User: The target is a DUF3168 domain-containing protein from Enterobacteriaceae.

Target sequence: MTEDDLYPLLASLAGGKVYPYVAPLGSDGQPSIAPPWVIFSIITNVAADVLCGQAESVVSVQVDVYSSAITEARTIRDMALDAVQMLKPESIVKTPGYETDLRYHRATLEFQLTV

Starting antibody Fv: VH: QVQLLESGAVLARPGTSVKISCKASGFSLADHFMHWVKQRPGQGLEWIGGNIAAFDKRMYDPKFQGRVTITADTSTSTVFMELSSLRSEDTAVYYCARTDLIGLSYWGQGTLVTVSS VL: DIQMTQSPSSLSASVGDRVTITCKASQDIYKQLSWYQQKPEKAPKSLIYYKGINSDGVPSRFSGSGSGTDYTLTISSLQPEDFATYYCLQSNPYSNTFGGGTKVEIK

Predicted complex (target, then binder):
């Protein structure tokens, strides 16, 4: 699983402001775009079953939604979860946050996929 | 403030190609998924495909795959749709639209393409 | 491909009536459904997205609901300006499919 497998499912969120790993940054090191925006990250985890010679890969995905309004951030996060349902996500975790320096709410979605 | 302005009406012969444009203003074209929608006279809406220039991604409905090409020129803030091997059933109004969240929130005025023998 | 069945294809109603339009998908679309209004000779206008969120400037008499395969647009008190054709659109997964449309005529 790569960014190319996930991005098309998320691409219409936040008016298309969907980025892997990091938002566009300005010269001050802060995001150069207006909220809302979405960040997604993919981490490959491998669980090996050496007793039977099989390997099962678990991929962890994190989706972060940034918005000036907490309800908008939560709505876009829930839309992200619905958008990825065809991948049959497991171990779903929803976490709120707030970026004090940016004065933006963050709504985080984490889930796992078995490859 | 957000505006999509399409190119003018086209009269075409069967078997030829047409390329229509959609000029965007009030937003950065590169960062938004852009769509094309067909409507034959007196008929419903039909999705053709779309693109997002920042990631060089294009998607097409299978019915149009192989006959349609969607491109963008971010320096002129313009998206293009080229439809080849024109048939009489391609006579329609063609809309460009921009997504917001999951919906198509902003629409061009439409471009009438007439295919006549 | 996901098929969208929209019903009714047309209806007539009086000002003040409650109007209900339905869309049924051939498979689960996970609430990724939007509604559009189109008046003659005009581009469509977004009404509702993500099954039930009103677009900017859309009156509260328009509401959307549903889940799974079954979705509904409701106009709680029909107004003269609501004469139009209405379309649903599903956006899951990479392709999009419009319903066939519902023409609403005011008596």
């Amino acid at each position: 699983m790569t960014e190319d497998d996930l991005y098309p499912l998320l691409a219409s969120l936040a008016g298309g402001k969907v980025y892997p790993y990091v938002a566009p940054l300005g010269s001050d090191g802060q995001p150069s775009i207006a909220p809302p925006w979405v960040i997604f990250s993919i981490i490959t985890n491998v669980a090996a079953d050496v007793l039977c010679g099989q390997a099962e890969s678990v991929v962890s995905v994190q989706v972060d939604v940034y918005s000036s309004a907490i309800t908008e951030a939560r709505t876009i996060r829930d839309m992200a979860l619905d958008a990825v349902q065809m991948l049959k996500p497991e171990s779903i975790v929803k976490t709120p946050g707030y970026e004090t320096d940016l004065r933006y709410h963050r709504a985080t979605l984490e889930f796992q996929l078995t490859v | 403030q957000v505006q999509l302005l399409e190119s003018g009406a086209v009269l075409a012969r069967p078997g030829t190609s047409v390329k229509i444009s959609c000029k965007a203003s009030g937003f950065s074209l590169a960062d938004h998924f852009m769509h094309w929608v067909k409507q034959r006279p007196g008929q419903g809406l039909e999705w053709i495909g779309g693109n997002i220039a920042a990631f060089d991604k294009r998607m097409y409905d299978p019915k149009f795959q192989g006959r349609v090409t969607i491109t963008a020129d971010t320096s002129t803030s313009t998206v293009f749709m080229e439809l080849s091997s024109l048939r009489s059933e391609d006579t329609a109004v063609y809309y460009c639209a921009r997504t917001d969240l999951i919906g198509l929130s902003y629409w061009g005025q439409g471009t009438l393409v007439t295919v006549s023998s | 491909d996901i098929q969208m069945t929209q019903s009714p294809s047309s209806l007539s109603a009086s000002v003040g009536d409650r109007v209900t339009i339905t869309c049924k998908a051939s498979q689960d679309i996970y609430k990724q459904l939007s509604w559009y209004q189109q008046k003659p000779e005009k581009a469509p206008k977004s009404l509702i997205y993500y099954k039930g969120i009103n677009s900017d400037g859309v009156p509260s008499r328009f509401s959307g609901s549903g889940s799974g395969t079954d979705y509904t647009l409701t106009i709680s008190s029909l107004q003269p300006e609501d004469f139009a054709t209405y379309y649903c659109l599903q956006s899951n997964p990479y392709s999009n499919t419009f319903g066939g449309g519902t023409k609403v005529e005011i008596k």

All structures and binding effects here are computed predictions, not measurements.

The first mutation is LC Y30H, with LC and HC marking the binder's light and heavy chains, each numbered sequentially. This CDR-L1 tyrosine rests against target D82 and Q85. What is the impact on binding strength?

Advisor: Predicted binding strength decreases. The variant cannot be placed reliably, so its contacts are unknown. The smaller, more polar histidine may cover this helical surface less well.

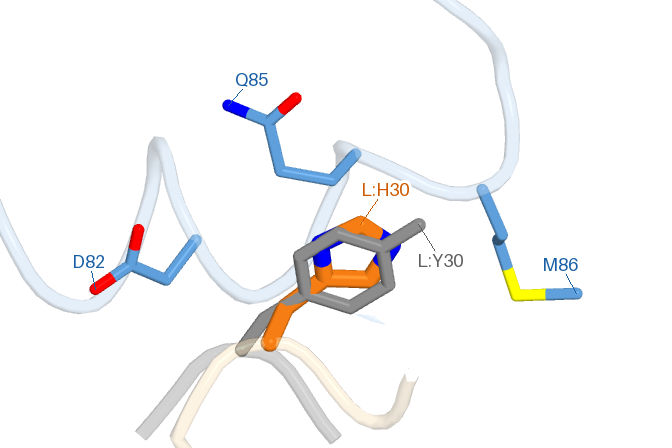
LC Y30H beside target D82, Q85 and M86, with the old side chain gray, the new one orange and target residues blue. Dashes in these pictures mark polar contacts in a single prediction; the text follows the consensus of the predictions, so the two can differ.

User: In CDR-H1, HC H32 lies against target G15. Following HC H32D, how does the binder compare with the running best?

Advisor: It is predicted to bind worse, so the starting design stays. No dependable pose emerges, but a carboxylate may be poorly suited to the backbone carbonyls of this target loop.

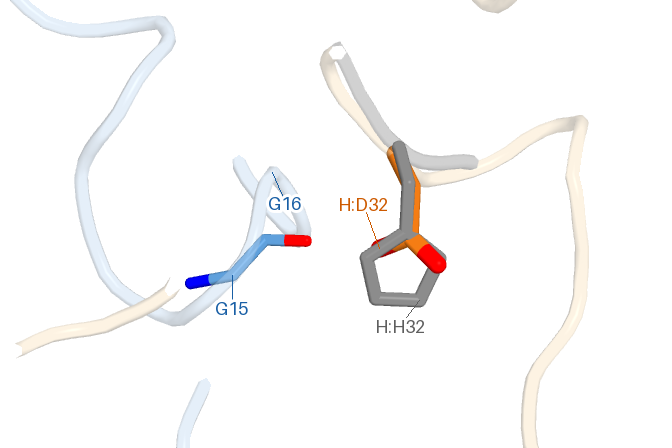
HC H32D near target G15 and G16.

User: HC K57, in CDR-H2, forms a salt bridge with target D4 and touches Y7. Does HC K57Y enhance binding?

Advisor: Yes, it greatly enhances predicted binding and becomes the running best. The tyrosine gives up the salt bridge and lies against target Y7 and P8, whose rings probably favor an aromatic partner. Elsewhere, HC D31 gains a hydrogen bond to target Y19, HC F33 a backbone hydrogen bond with target G15, and LC Y50 contact with target D78, while LC Y94 leaves target P8.

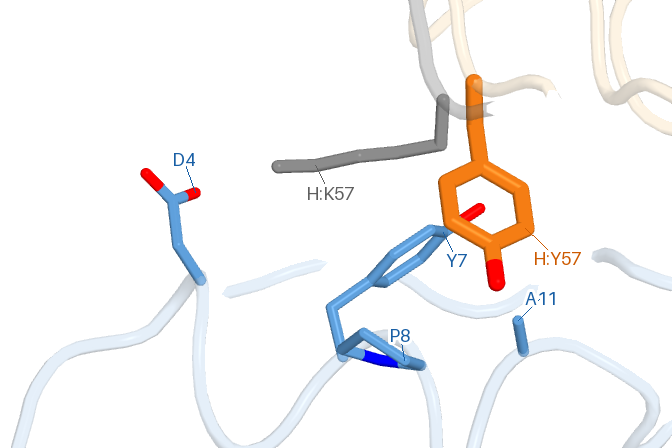
HC K57Y with target D4, Y7, P8 and A11.

User: Can you tell me whether HC Y57L, replacing that ring against target Y7 and P8, improves or worsens binding?

Advisor: It sharply worsens modelled binding, leaving no trustworthy pose. Leucine is hydrophobic but lacks a flat ring, which suggests that hydrophobicity alone is insufficient here.

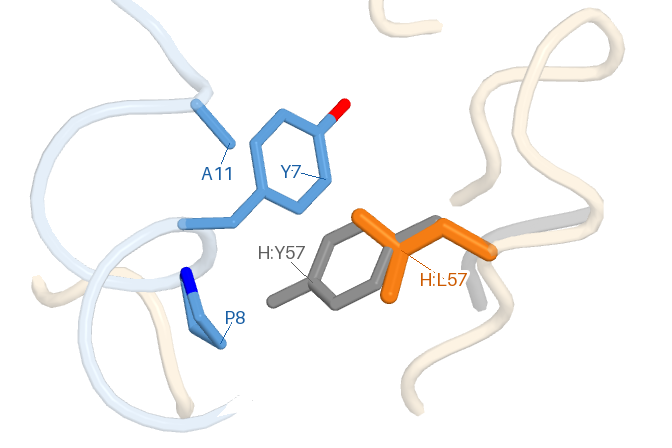
HC Y57L beside target Y7, P8 and A11.

User: LC P93, in CDR-L3, touches target L9 and M86. Briefly: LC P93I and binding?

Advisor: It impairs predicted binding. Isoleucine keeps target L9 but trades M86 for P8. HC L101 and LC Y49 pick up target M79, and HC L101 loses target E72. Proline's rigidity may help hold the loop in a suitable shape.

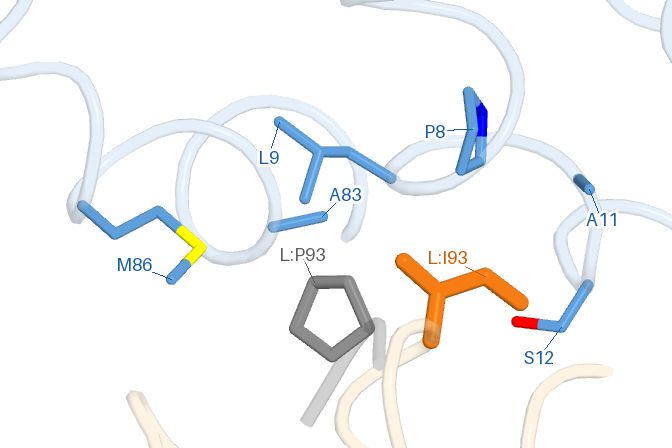
LC P93I among target P8, L9, A83 and M86.

User: I need a short answer: what is the expected effect of HC Y57T, at the tyrosine that meets target Y7 and P8?

Advisor: It is expected to diminish binding greatly. The binder's placement is uncertain, but threonine is probably too short to span both target rings. Tyrosine stays.

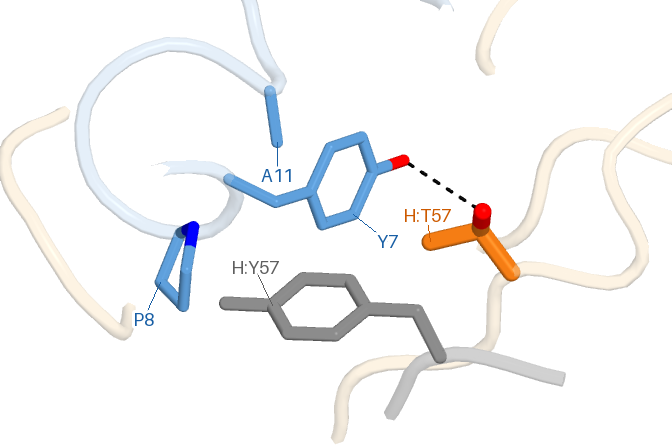
HC Y57T near target Y7, P8 and A11.

User: LC Q32, in CDR-L1, only grazes target M79, D82 and A83. Identify the impact of LC Q32T on binding strength.

Advisor: Computed binding strength falls steeply, and no reliable complex emerges. Such faint original contacts do not explain so large a loss, though a shorter, beta-branched side chain might leave a gap or distort the loop.

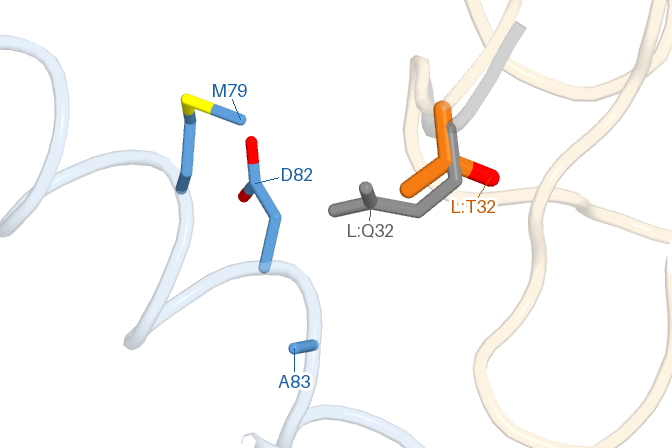
LC Q32T facing target M79, D82 and A83.

User: HC F55, in CDR-H2, now sits against target Y7 and Y19. Following HC F55M, how does the binder compare with the running best?

Advisor: It is predicted to bind far better, making HC F55M/K57Y the running best. Methionine touches the same two tyrosines, so the contacts alone do not explain the gain. Its flexible chain may fit them more closely than a rigid ring.

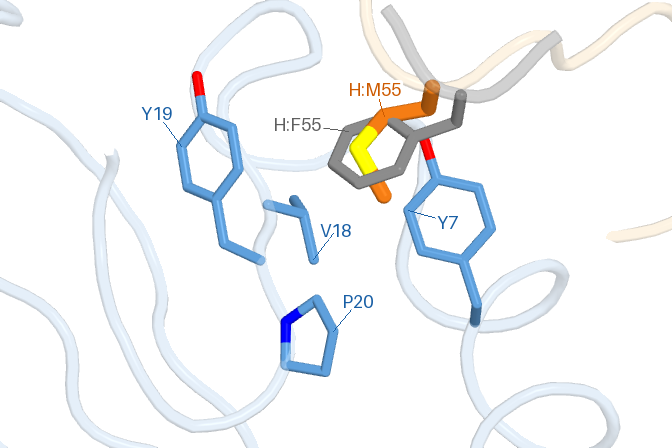
HC F55M with target Y7, V18, Y19 and P20.

User: HC L101, in CDR-H3, leans on target I76. Does HC L101I enhance binding?

Advisor: No, predicted binding is essentially unaltered, and leucine stays. Isoleucine touches target P36, E72 and I76 and makes a backbone hydrogen bond with A14, while HC T99 gains one to the backbone of target G15. Added contacts need not mean a better design.

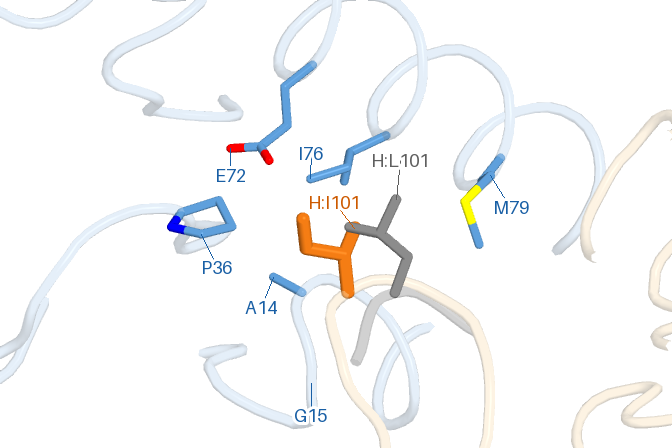
HC L101I among target A14, P36, E72 and I76.

User: LC Y50, in CDR-L2, lies along target T75, D78, M79 and D82, hydrogen bonding to D82 and the backbones of D78 and M79. Does LC Y50D improve or worsen binding?

Advisor: It severely worsens predicted binding, with no credible pose. The likely cause is losing a broad, hydrogen-bonding ring while bringing negative charge close to two target aspartates.

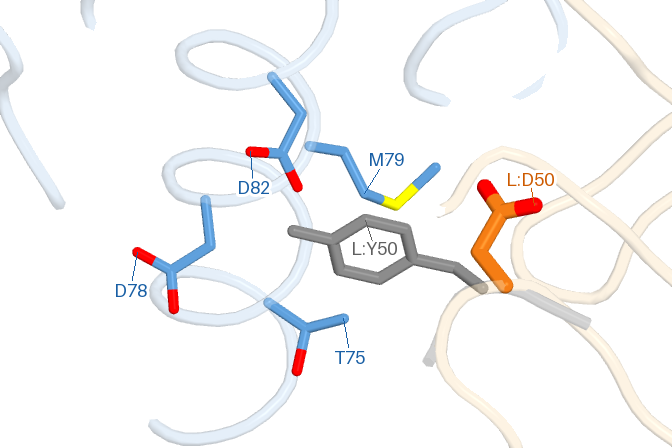
LC Y50D laid onto the earlier design's pose, with target T75, D78, M79 and D82.

User: LC Y30 still contacts target D82 and Q85. Briefly: LC Y30F and binding?

Advisor: No clear effect is predicted, so tyrosine stays. Phenylalanine keeps both contacts. Together with the histidine variant, this suggests that the six-membered ring matters and the hydroxyl is dispensable.

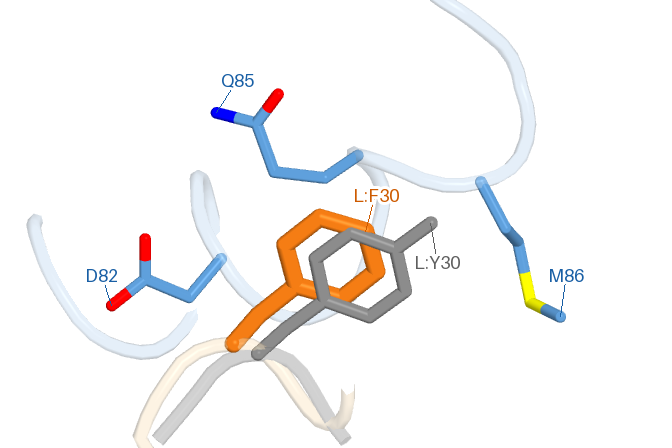
LC Y30F beside target D82, Q85 and M86.

User: HC F33, in CDR-H1, touches target A11 and S12 and shares a backbone hydrogen bond with G15. In short, what is the expected effect of HC F33Y?

Advisor: It is expected to have no appreciable effect and is not kept. Tyrosine preserves those interactions, although LC P93 loses target M86. The added hydroxyl appears to find no partner on the target.

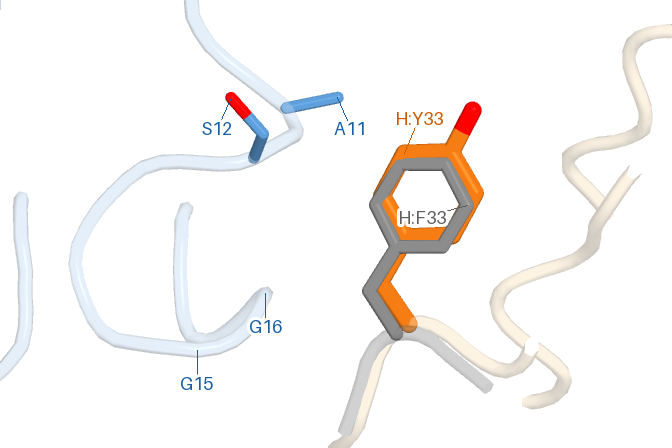
HC F33Y with target A11, S12, G15 and G16.

User: Identify the impact on binding strength of HC L101M, at the leucine against target I76.

Advisor: Modelled binding strength is about the same, so leucine remains. Methionine reaches target E72 as well as I76, while LC P93 loses target M86. The position seems tolerant of similarly sized hydrophobic side chains.

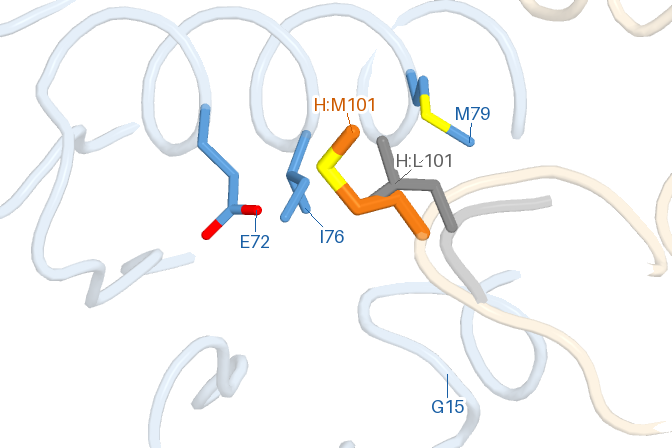
HC L101M near target G15, E72, I76 and M79.

User: LC Q32 still only brushes target M79, D82 and A83. Following LC Q32F, how does the binder compare with the running best?

Advisor: It is predicted to bind better, and the mutation joins the running best. Phenylalanine settles against all three residues, plausibly filling space that glutamine and threonine cannot. LC K31 gains a salt bridge with target D82, HC L101 a backbone hydrogen bond with target A14, and HC I102 contact with target S12. In exchange, LC Y50 loses its packing against target D78 and its bond to the M79 backbone, and LC P93 loses target M86.

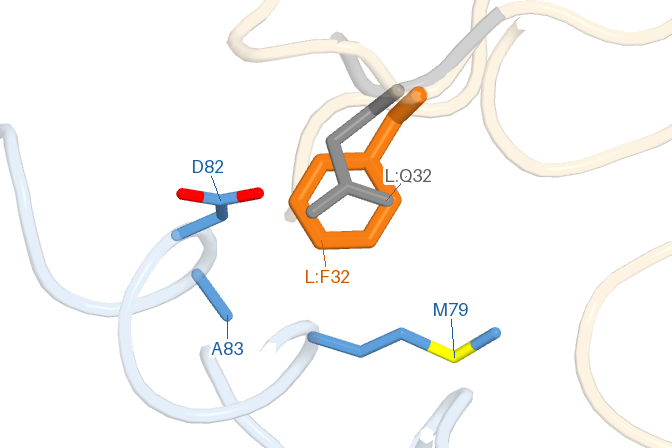
LC Q32F facing target M79, D82 and A83.

User: HC I102, in CDR-H3, now touches target S12. Does HC I102N enhance binding?

Advisor: No, computed binding is about unchanged, and isoleucine stays. Asparagine hydrogen bonds to target S12 and contacts M79, perhaps just offsetting the cost of burying a polar group.

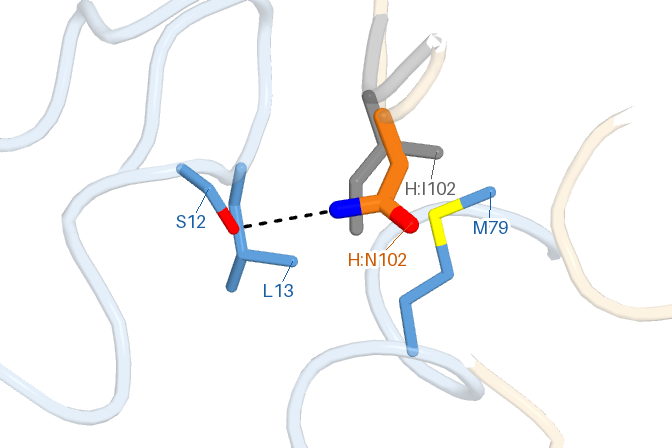
HC I102N with target S12, L13 and M79.

User: HC T99, in CDR-H3, hydrogen bonds to the backbone of target G15. Can you tell me whether HC T99S improves or worsens binding?

Advisor: Neither; it looks neutral in the prediction, so threonine stays. Serine only skims target G15, while LC P93 regains target M86. The hydrogen bond may contribute little, or its loss may be compensated.

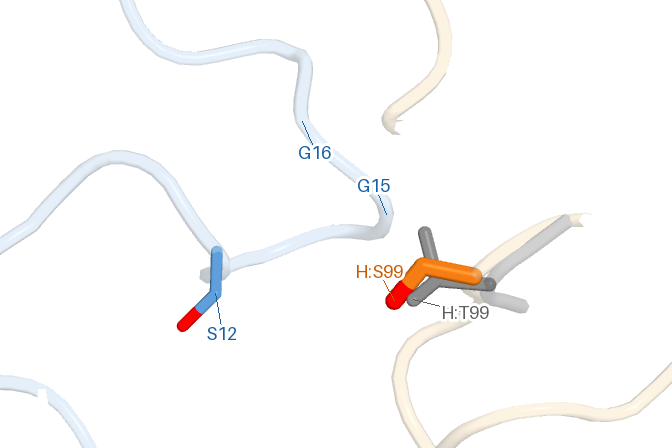
HC T99S near target S12, G15 and G16.

User: Which design is best overall, and what does this target want from a binder?

Advisor: The best carries HC F55M/K57Y and LC Q32F. It is predicted to bind far better than the start, with a confidently modelled interface.

Final sequence: VH: QVQLLESGAVLARPGTSVKISCKASGFSLADHFMHWVKQRPGQGLEWIGGNIAAMDYRMYDPKFQGRVTITADTSTSTVFMELSSLRSEDTAVYYCARTDLIGLSYWGQGTLVTVSS VL: DIQMTQSPSSLSASVGDRVTITCKASQDIYKFLSWYQQKPEKAPKSLIYYKGINSDGVPSRFSGSGSGTDYTLTISSLQPEDFATYYCLQSNPYSNTFGGGTKVEIK

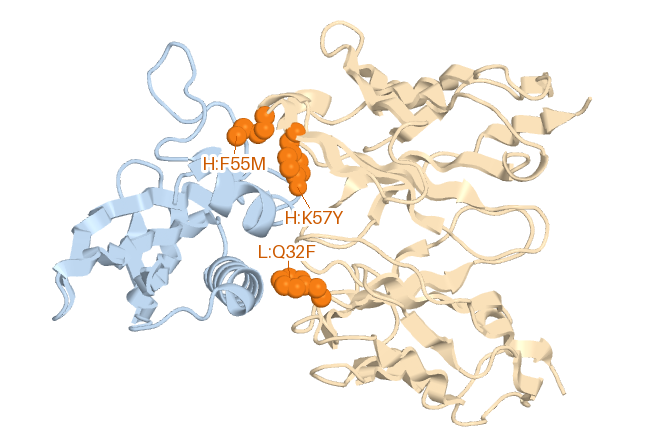
The final complex, with the target pale blue, the binder pale orange and the side chains that differ from the start as orange spheres.

The predictions favor broad side chains lying against the target's helices. Around target Y7, P8 and Y19, they prefer tyrosine at HC 57, even at the cost of a salt bridge, and flexible methionine at HC 55. Along the target helix bearing M79, D82 and Q85, they favor aromatics: tyrosine or phenylalanine at LC 30, phenylalanine at LC 32 and tyrosine at LC 50, with LC K31 pairing with target D82.

The target loop at A14 and G15 is held largely by backbone hydrogen bonds from HC F33, D100 and L101, which may explain why conservative mutations nearby look neutral.

The predictions disfavor aspartate at HC 32 or LC 50, leucine or threonine at HC 57, histidine at LC 30, threonine at LC 32, and isoleucine in place of LC P93.